# Mutating a minibinder against a DUF86 domain-containing protein

The target was a DUF86 domain-containing protein from Bacillales.

Target sequence: MYFVDLKRLETRLAYYEELLQEFSELNQGDIQNQQRSLERITHMLLEVMMDVGNQMIDGFIMRDPGSYDDIMDILVDEKVISKENGKSIKKLIPWRKELLQNYTELDASALYFAYKRECDALMQFPARVRTYIEQEMGPVSAFLPQKE

Starting binder: MTLEEVRREIEEFEAILEGDDAEALAKNKARLMKLFAHFYALVDQGKVTSAEYDEVSAALEDVKKRYRKKARALQ

Predicted starting complex, target first:
Amino acid sequence: MYFVDLKRLETRLAYYEELLQEFSELNQGDIQNQQRSLERITHMLLEVMMDVGNQMIDGFIMRDPGSYDDIMDILVDEKVISKENGKSIKKLIPWRKELLQNYTELDASALYFAYKRECDALMQFPARVRTYIEQEMGPVSAFLPQKE
Amino acid sequence: MTLEEVRREIEEFEAILEGDDAEALAKNKARLMKLFAHFYALVDQGKVTSAEYDEVSAALEDVKKRYRKKARALQ
Repeated sequence: MYFVDLKRLETRLAYYEELLQEFSELNQGDIQNQQRSLERITHMLLEVMMDVGNQMIDGFIMRDPGSYDDIMDILVDEKVISKENGKSIKKLIPWRKELLQNYTELDASALYFAYKRECDALMQFPARVRTYIEQEMGPVSAFLPQKE
Repeated sequence: MTLEEVRREIEEFEAILEGDDAEALAKNKARLMKLFAHFYALVDQGKVTSAEYDEVSAALEDVKKRYRKKARALQ
């Protein structure tokens, strides 16, 4: 795992955790007035998960993904995340198209509640990634930078 | 492991990648990961010239790319 950029990975996970905190601070009763923040937060939560997933796939030499859905399936197959959390996260992937292409017709309330329903999986994601890296790098720790 | 041993291992992986044996790919994943680690250990020890780095790192990345692609194709 020497070629795994652990600093970049941790930077991504830390940013993801900031976004989760910001999502938790959104006022459910005032979503329309926070719509731009909601859009940015939900979009980036998804993009960071995909970027982390791709970094894991490359660094641990997993199979190539064919889609964003497949990134999650690969992480489930490799036991990075649970099957339940993979199903949960995949429910959010269609929102990427809505955010990128259909933004003039975006249902902000539906977006907010879709992410709220899957919040347990979103919250578990960074810890599951860190746990996997810790477990897999133990056998090859001689290759890792000791000043992480 | 020496740099020449790394080159020899790359050739062995290239041979594995010529086939379509999904079990062989899965069994050799850990070995490929170790090969990357061995190469970068040589780099850190100053045992690899700039030209050798360019040659061998490109070959390793190509093997990794082909491995991931074939693993997808054979799933």

Every structure and binding outcome here was predicted by computation, and none was measured.

## Step 1: Lys64 to Trp and Lys69 to Arg

Each step mutated the parent sequence, meaning the best binder so far, and was judged against it. In the starting binder's third helix, Lys64 formed a salt bridge with target Asp58 and lay against Ile61, while Lys69 only grazed target Asp64.

The pair of mutations was expected to hurt binding badly, and the parent sequence was kept. The variant had no reliable bound pose. Tryptophan is bulky and cannot form a salt bridge, making it the likelier cause, though this step did not separate the two mutations.

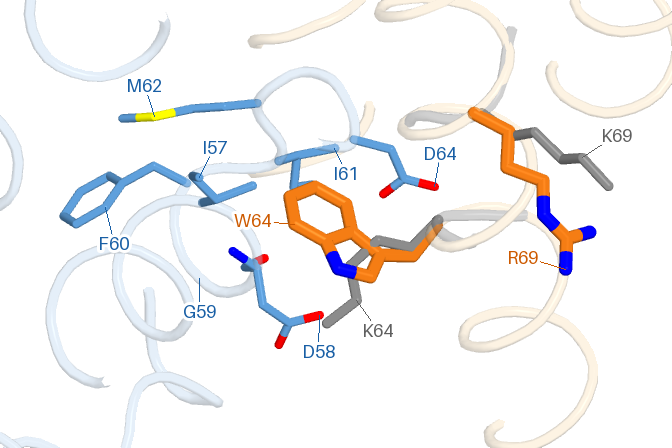
Lys64 to Trp and Lys69 to Arg, overlaid on the parent's pose near target Asp58, Ile61 and Asp64, with old side chains gray, new ones orange and target residues blue. In every panel, a dashed line is a polar contact in that particular model; the discussion ignores those that don't recur across predictions.

## Step 2: Lys29 to Arg

Lys29, in the binder's second helix, made a salt bridge with target Glu78 and a hydrogen bond to the backbone of Phe60.

Arginine was expected to help, and it entered the parent sequence. It preserved both interactions and added a hydrogen bond to the backbone of target Ile61. Its broad guanidinium group can donate hydrogen bonds in several directions, which probably suited a site offering both an acid and backbone carbonyls.

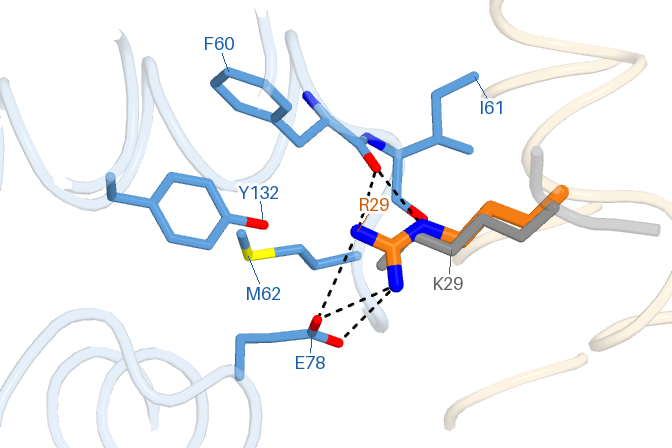
Lys29 to Arg, with target Phe60, Ile61 and Glu78.

## Step 3: Arg29 to Lys and Ala37 to Ser

Binder Arg29 linked target Glu78 to the backbone of Phe60 and Ile61. Ala37, farther along the same helix, brushed target Tyr2.

These mutations were expected to hurt considerably and were dropped. Lys29 kept only the salt bridge, and Ser37 lightly touched target Met1 and Phe3. The missing backbone bonds probably mattered, and a hydroxyl near greasy side chains may have added to the cost.

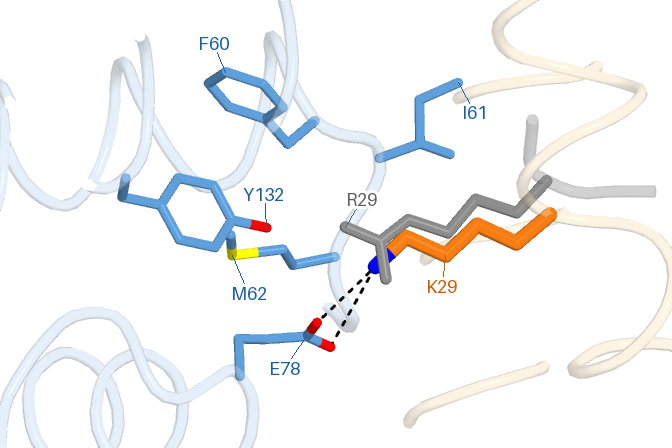
Arg29 to Lys, with target Phe60, Ile61 and Glu78.

## Step 4: Arg29 to Ala and Leu32 to Met

One helical turn from Arg29 and its polar network, binder Leu32 rested on target Ile61.

A large loss of binding was expected, so the parent sequence stood. No dependable complex emerged. Alanine can supply neither arginine's charge nor its side-chain hydrogen bonds, a plausible explanation, although Met32 may have contributed.

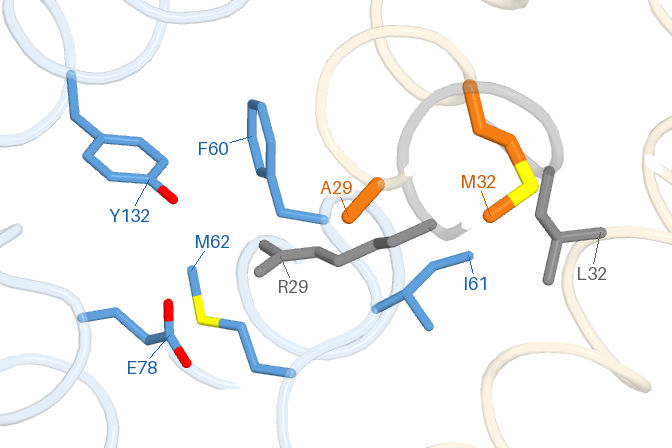
Arg29 to Ala and Leu32 to Met, with target Phe60, Ile61 and Glu78.

## Step 5: Glu61 to Asp

Glu61, in the binder's third helix, sat close to target Asp58, a residue of like charge.

The mutation was expected to make little difference and was not retained. The shorter Asp61 had no lasting target contact, and binder Lys64 lost a hydrogen bond to the backbone of Asp58. Any relief from repulsion may have been offset by that loss.

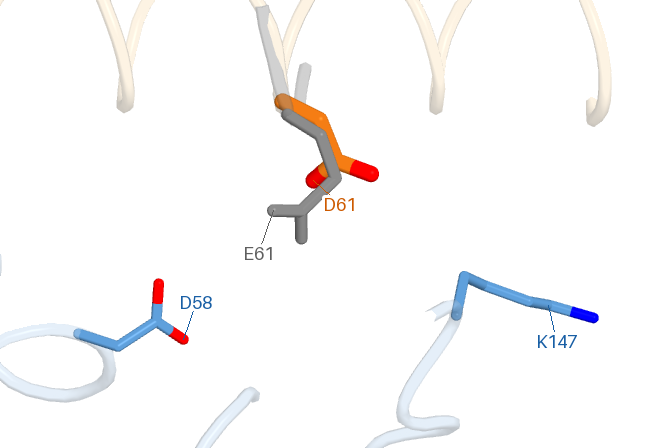
Glu61 to Asp, with target Asp58 and Lys147.

## Step 6: Met33 to Phe and Val63 to Ala

Met33, in the binder's second helix, packed against target Phe60 and Ile61. Val63, in the third, made no persistent contact with the target.

Together the mutations were expected to help, and both were carried forward. Phe33 kept the old partners and also reached target Phe3, while Ala63 stayed out of contact. Binder Ala37 gained packing on Phe3, and Arg68 lost its packing on target Ile61. An aromatic ring filling out this hydrophobic patch was the likely benefit, but neither mutation was tested alone.

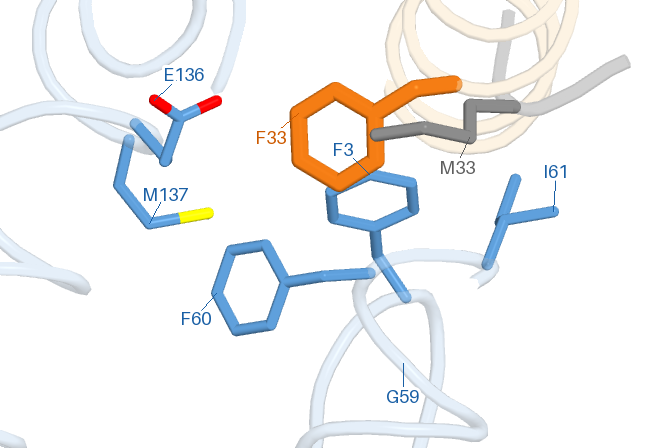
Met33 to Phe, with target Phe3, Phe60 and Ile61.

## Step 7: Arg29 to Val and Asp44 to Gln

Binder Arg29 now packed on target Ile61 as well as making its polar bonds. At the far end of the same helix, Asp44 lay against target Pro145.

This combination was expected to hurt severely and was discarded. The variant could not be placed on the target with confidence. As with alanine, removing the long, charged side chain at position 29 was the probable cause, leaving the effect of Gln44 unknown.

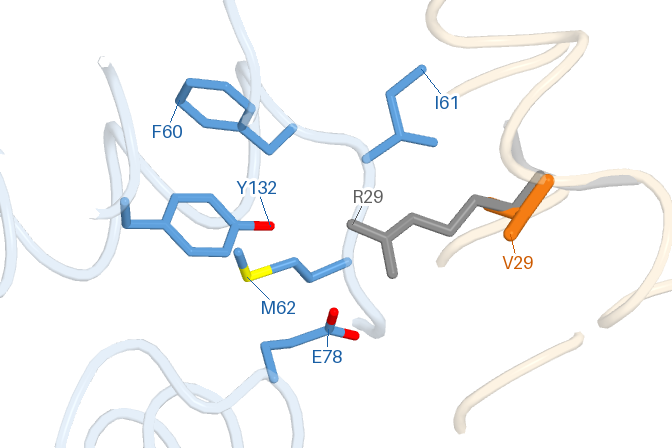
Arg29 to Val, overlaid on the parent's pose near target Phe60, Ile61 and Glu78.

## Step 8: Phe36 to Met and Asp44 to Ile

Binder Phe36 touched target Phe3 and Ile61, and Asp44 still rested on target Pro145.

The pair was expected to help and joined the parent sequence. Met36 packed on Phe3 alone, and Ile44 took over the contact with Pro145. Elsewhere, binder Ala37 gained target Phe143, and Arg68 recovered its packing on Ile61. Isoleucine probably matched proline's nonpolar ring better than an acid did. Flexible methionine may also have fitted more easily beside binder Phe33, though the credit could not be divided.

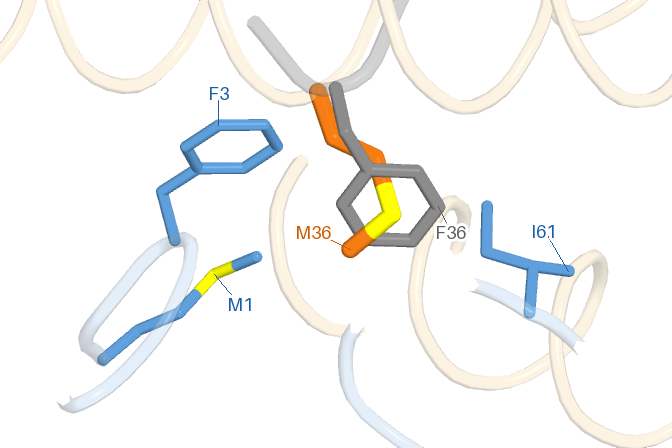
Phe36 to Met, with target Met1, Phe3 and Ile61.

## Step 9: Tyr67 to Met

Tyr67, in the binder's third helix, packed against target Ile61.

On its own, this mutation was expected to hurt greatly, and tyrosine stayed. The prediction gave no trustworthy pose. Methionine is also hydrophobic, so the ring's size and rigidity probably mattered, either for covering Ile61 or for bracing the binder's helices.

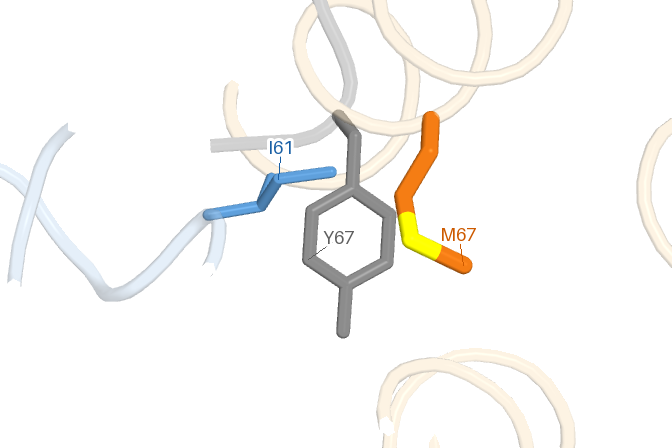
Tyr67 to Met, with target Ile61.

## Step 10: Ile44 to Glu and Tyr67 to Met

Both binder residues made nonpolar contacts, Ile44 with target Pro145 and Tyr67 with target Ile61.

Changing them together was expected to hurt markedly, and neither mutation was kept. Glu44 scarcely reached Pro145, and binder Ala37 lost target Phe143, suggesting a looser hold on the target's C-terminal loop. Met67 did pack on Ile61 here, so simply touching that residue was apparently not enough to replace tyrosine.

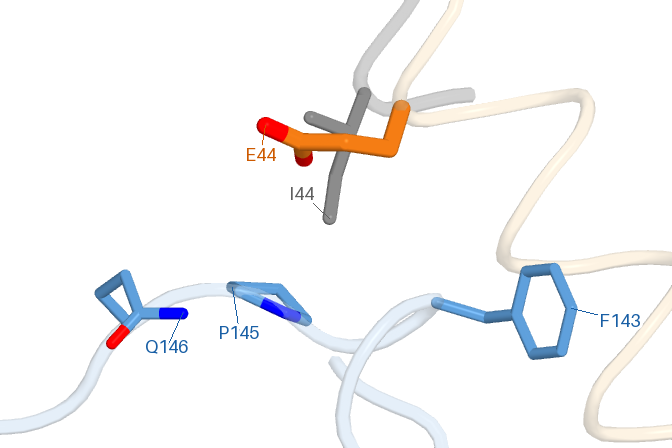
Ile44 to Glu, with target Phe143, Pro145 and Gln146.

## Step 11: Ile44 to Glu

This step changed only binder Ile44, the partner of target Pro145.

Glutamate was expected to hurt, though less than the preceding pair, and the parent sequence remained. Again it made only glancing contact with the proline. This supported a preference for nonpolar packing at position 44 and suggested that Ile44 had contributed to the gain in step 8.

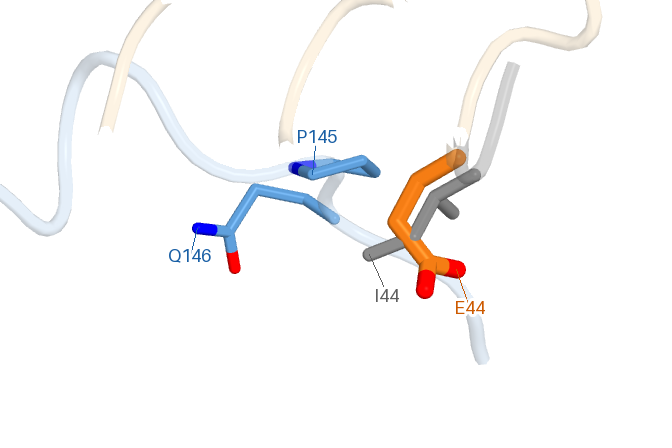
Ile44 to Glu, with target Pro145 and Gln146.

## Step 12: Tyr40 to Val and Ala41 to Val

In the binder's second helix, Tyr40 lay against target Phe3 and Leu144, while Ala41 skimmed Phe143 and Leu144.

The two valines were expected to hurt substantially and were set aside. No convincing bound arrangement was found. Val40 was probably too short to span the target's two terminal segments, and Val41 may have crowded its neighbors. Valine's branched side chain also favors helices poorly, so several causes were possible.

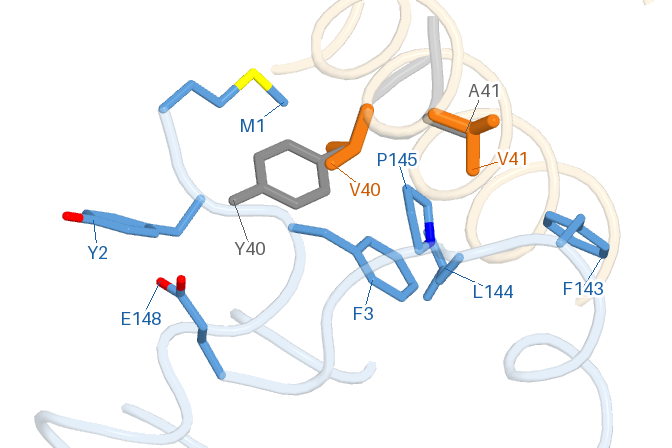
Tyr40 to Val and Ala41 to Val, overlaid on the parent's pose near target Phe3, Phe143 and Leu144.

## Step 13: His38 to Asn

His38, also in the binder's second helix, packed on target Phe143.

This single mutation was expected to do serious harm, so histidine was retained. Asn38 made no sustained target contact, and neighboring Ala37 lost Phe143 too. Histidine's flat ring probably helped hold the phenylalanine against the helix in a way that a smaller amide could not.

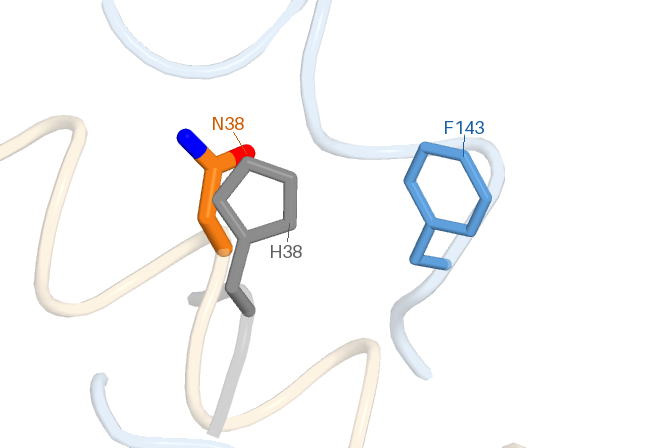
His38 to Asn, with target Phe143.

## Step 14: Lys69 to Arg

Binder Lys69 sat at the edge of the interface, just brushing target Asp64.

Arginine was expected neither to help nor to hurt appreciably, and the parent sequence was unchanged. Its contact with Asp64 was equally faint. Unlike position 29, this site seemed to offer no well-placed partners for extra hydrogen bonds. The result also pointed toward Trp64 as the problem in step 1, although the parent differed.

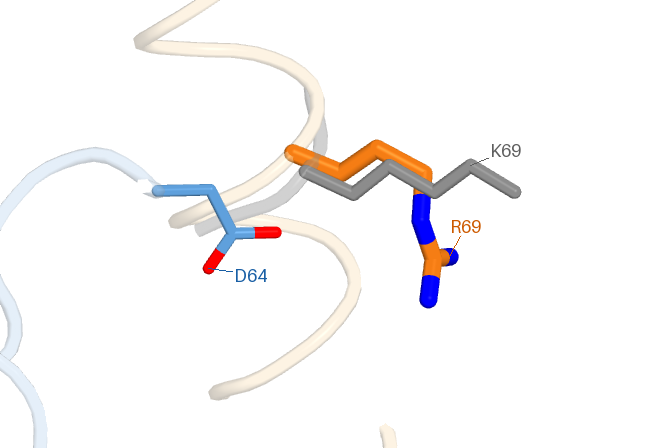
Lys69 to Arg, with target Asp64.

## Step 15: Tyr67 to Met and Lys69 to Arg

Binder Tyr67 covered target Ile61, while Lys69 had only its marginal contact with target Asp64.

The expected effect was strongly harmful, and the variant was dropped. It lacked a credible pose. Given the two single mutations, losing tyrosine most likely explained the result, with Arg69 providing no rescue.

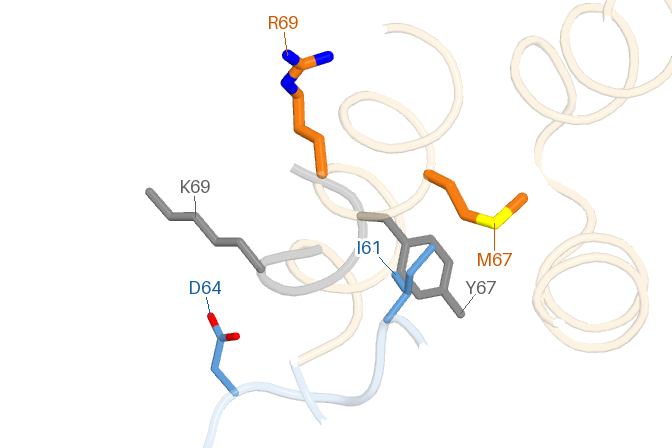
Tyr67 to Met and Lys69 to Arg, with target Ile61 and Asp64.

## Step 16: Glu61 to Asp

In the current parent sequence, binder Glu61 still lay near the negative charge of target Asp58.

Once more, shortening it was expected to leave binding about the same, and glutamate stayed. Asp61 only grazed target Met1. The nearby like charges were apparently a minor liability at most, at least as judged by swapping one acid for another.

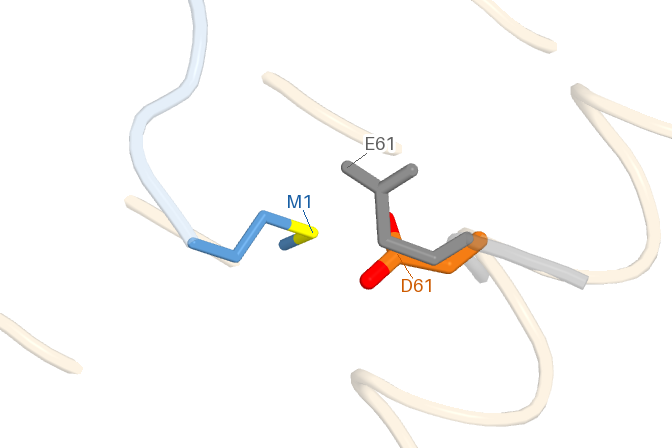
Glu61 to Asp, with target Met1.

## Step 17: Met36 to Phe and Tyr67 to Met

Binder Met36 packed on target Phe3, and Tyr67 on target Ile61.

The pair was expected to hurt heavily and was not adopted. Phe36 reached target Met1, Phe3 and Ile61, and Met67 touched Ile61, but binder Arg29 lost its hydrogen bond to that residue's backbone. Wider contact at position 36 thus failed to compensate. Since Met67 was damaging alone, this said little about Phe36 itself.

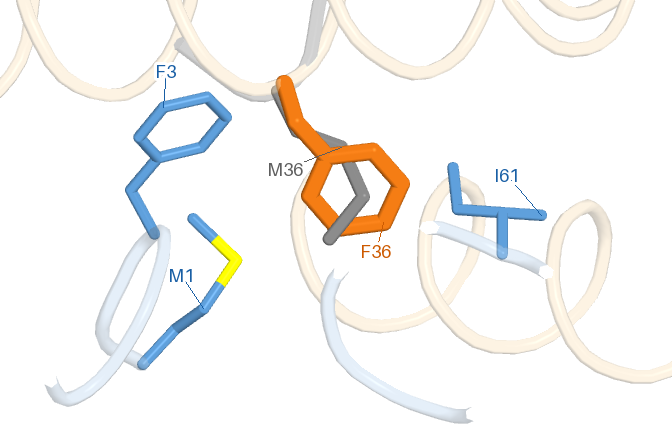
Met36 to Phe, with target Met1, Phe3 and Ile61.

## The final design

The best design came from step 8 and carried Lys29 to Arg, Met33 to Phe, Phe36 to Met, Asp44 to Ile and Val63 to Ala. It had a confidently modelled interface and was expected to bind far better than the starting binder.

Final binder: MTLEEVRREIEEFEAILEGDDAEALAKNRARLFKLMAHFYALVIQGKVTSAEYDEVSAALEDAKKRYRKKARALQ

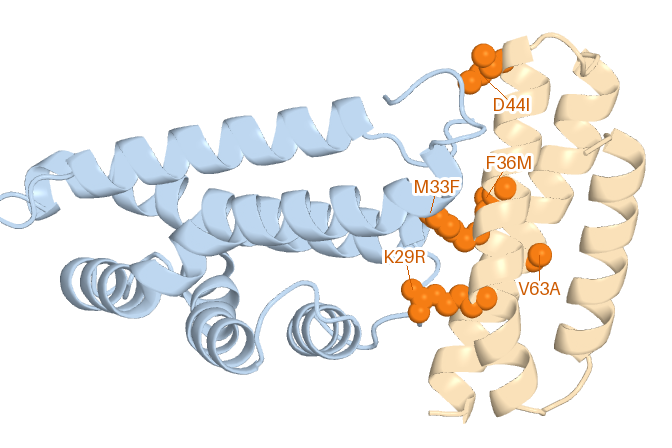
The final complex, with the target pale blue, the binder pale orange and side chains that differ from the start as orange spheres.

## What this target wants from a binder

The predictions favored a hydrophobic surface around target Phe3, Phe60 and Ile61, supplied by binder Leu32, Phe33, Met36 and Tyr67. Nonpolar packing continued toward the target's C-terminal loop, with small Ala37 against Val140, Phe143 and Leu144, the rings of His38 and Tyr40 against Phe143 and Leu144 respectively, and Ile44 against Pro145.

Beside this surface, they favored long, positive side chains. Binder Arg29 engaged target Glu78 and nearby backbone, Lys64 paired with Asp58, and Arg68, which was never mutated, bridged Asp58 and Asp64. Conservative swaps at binder positions 61 and 69 mattered little.

The clearest things to avoid, according to single mutations, were methionine for Tyr67, asparagine for His38 and glutamate for Ile44. Paired mutations also argued, less directly, against shortening Arg29 or Tyr40 and against replacing Lys64 with a bulky, uncharged residue.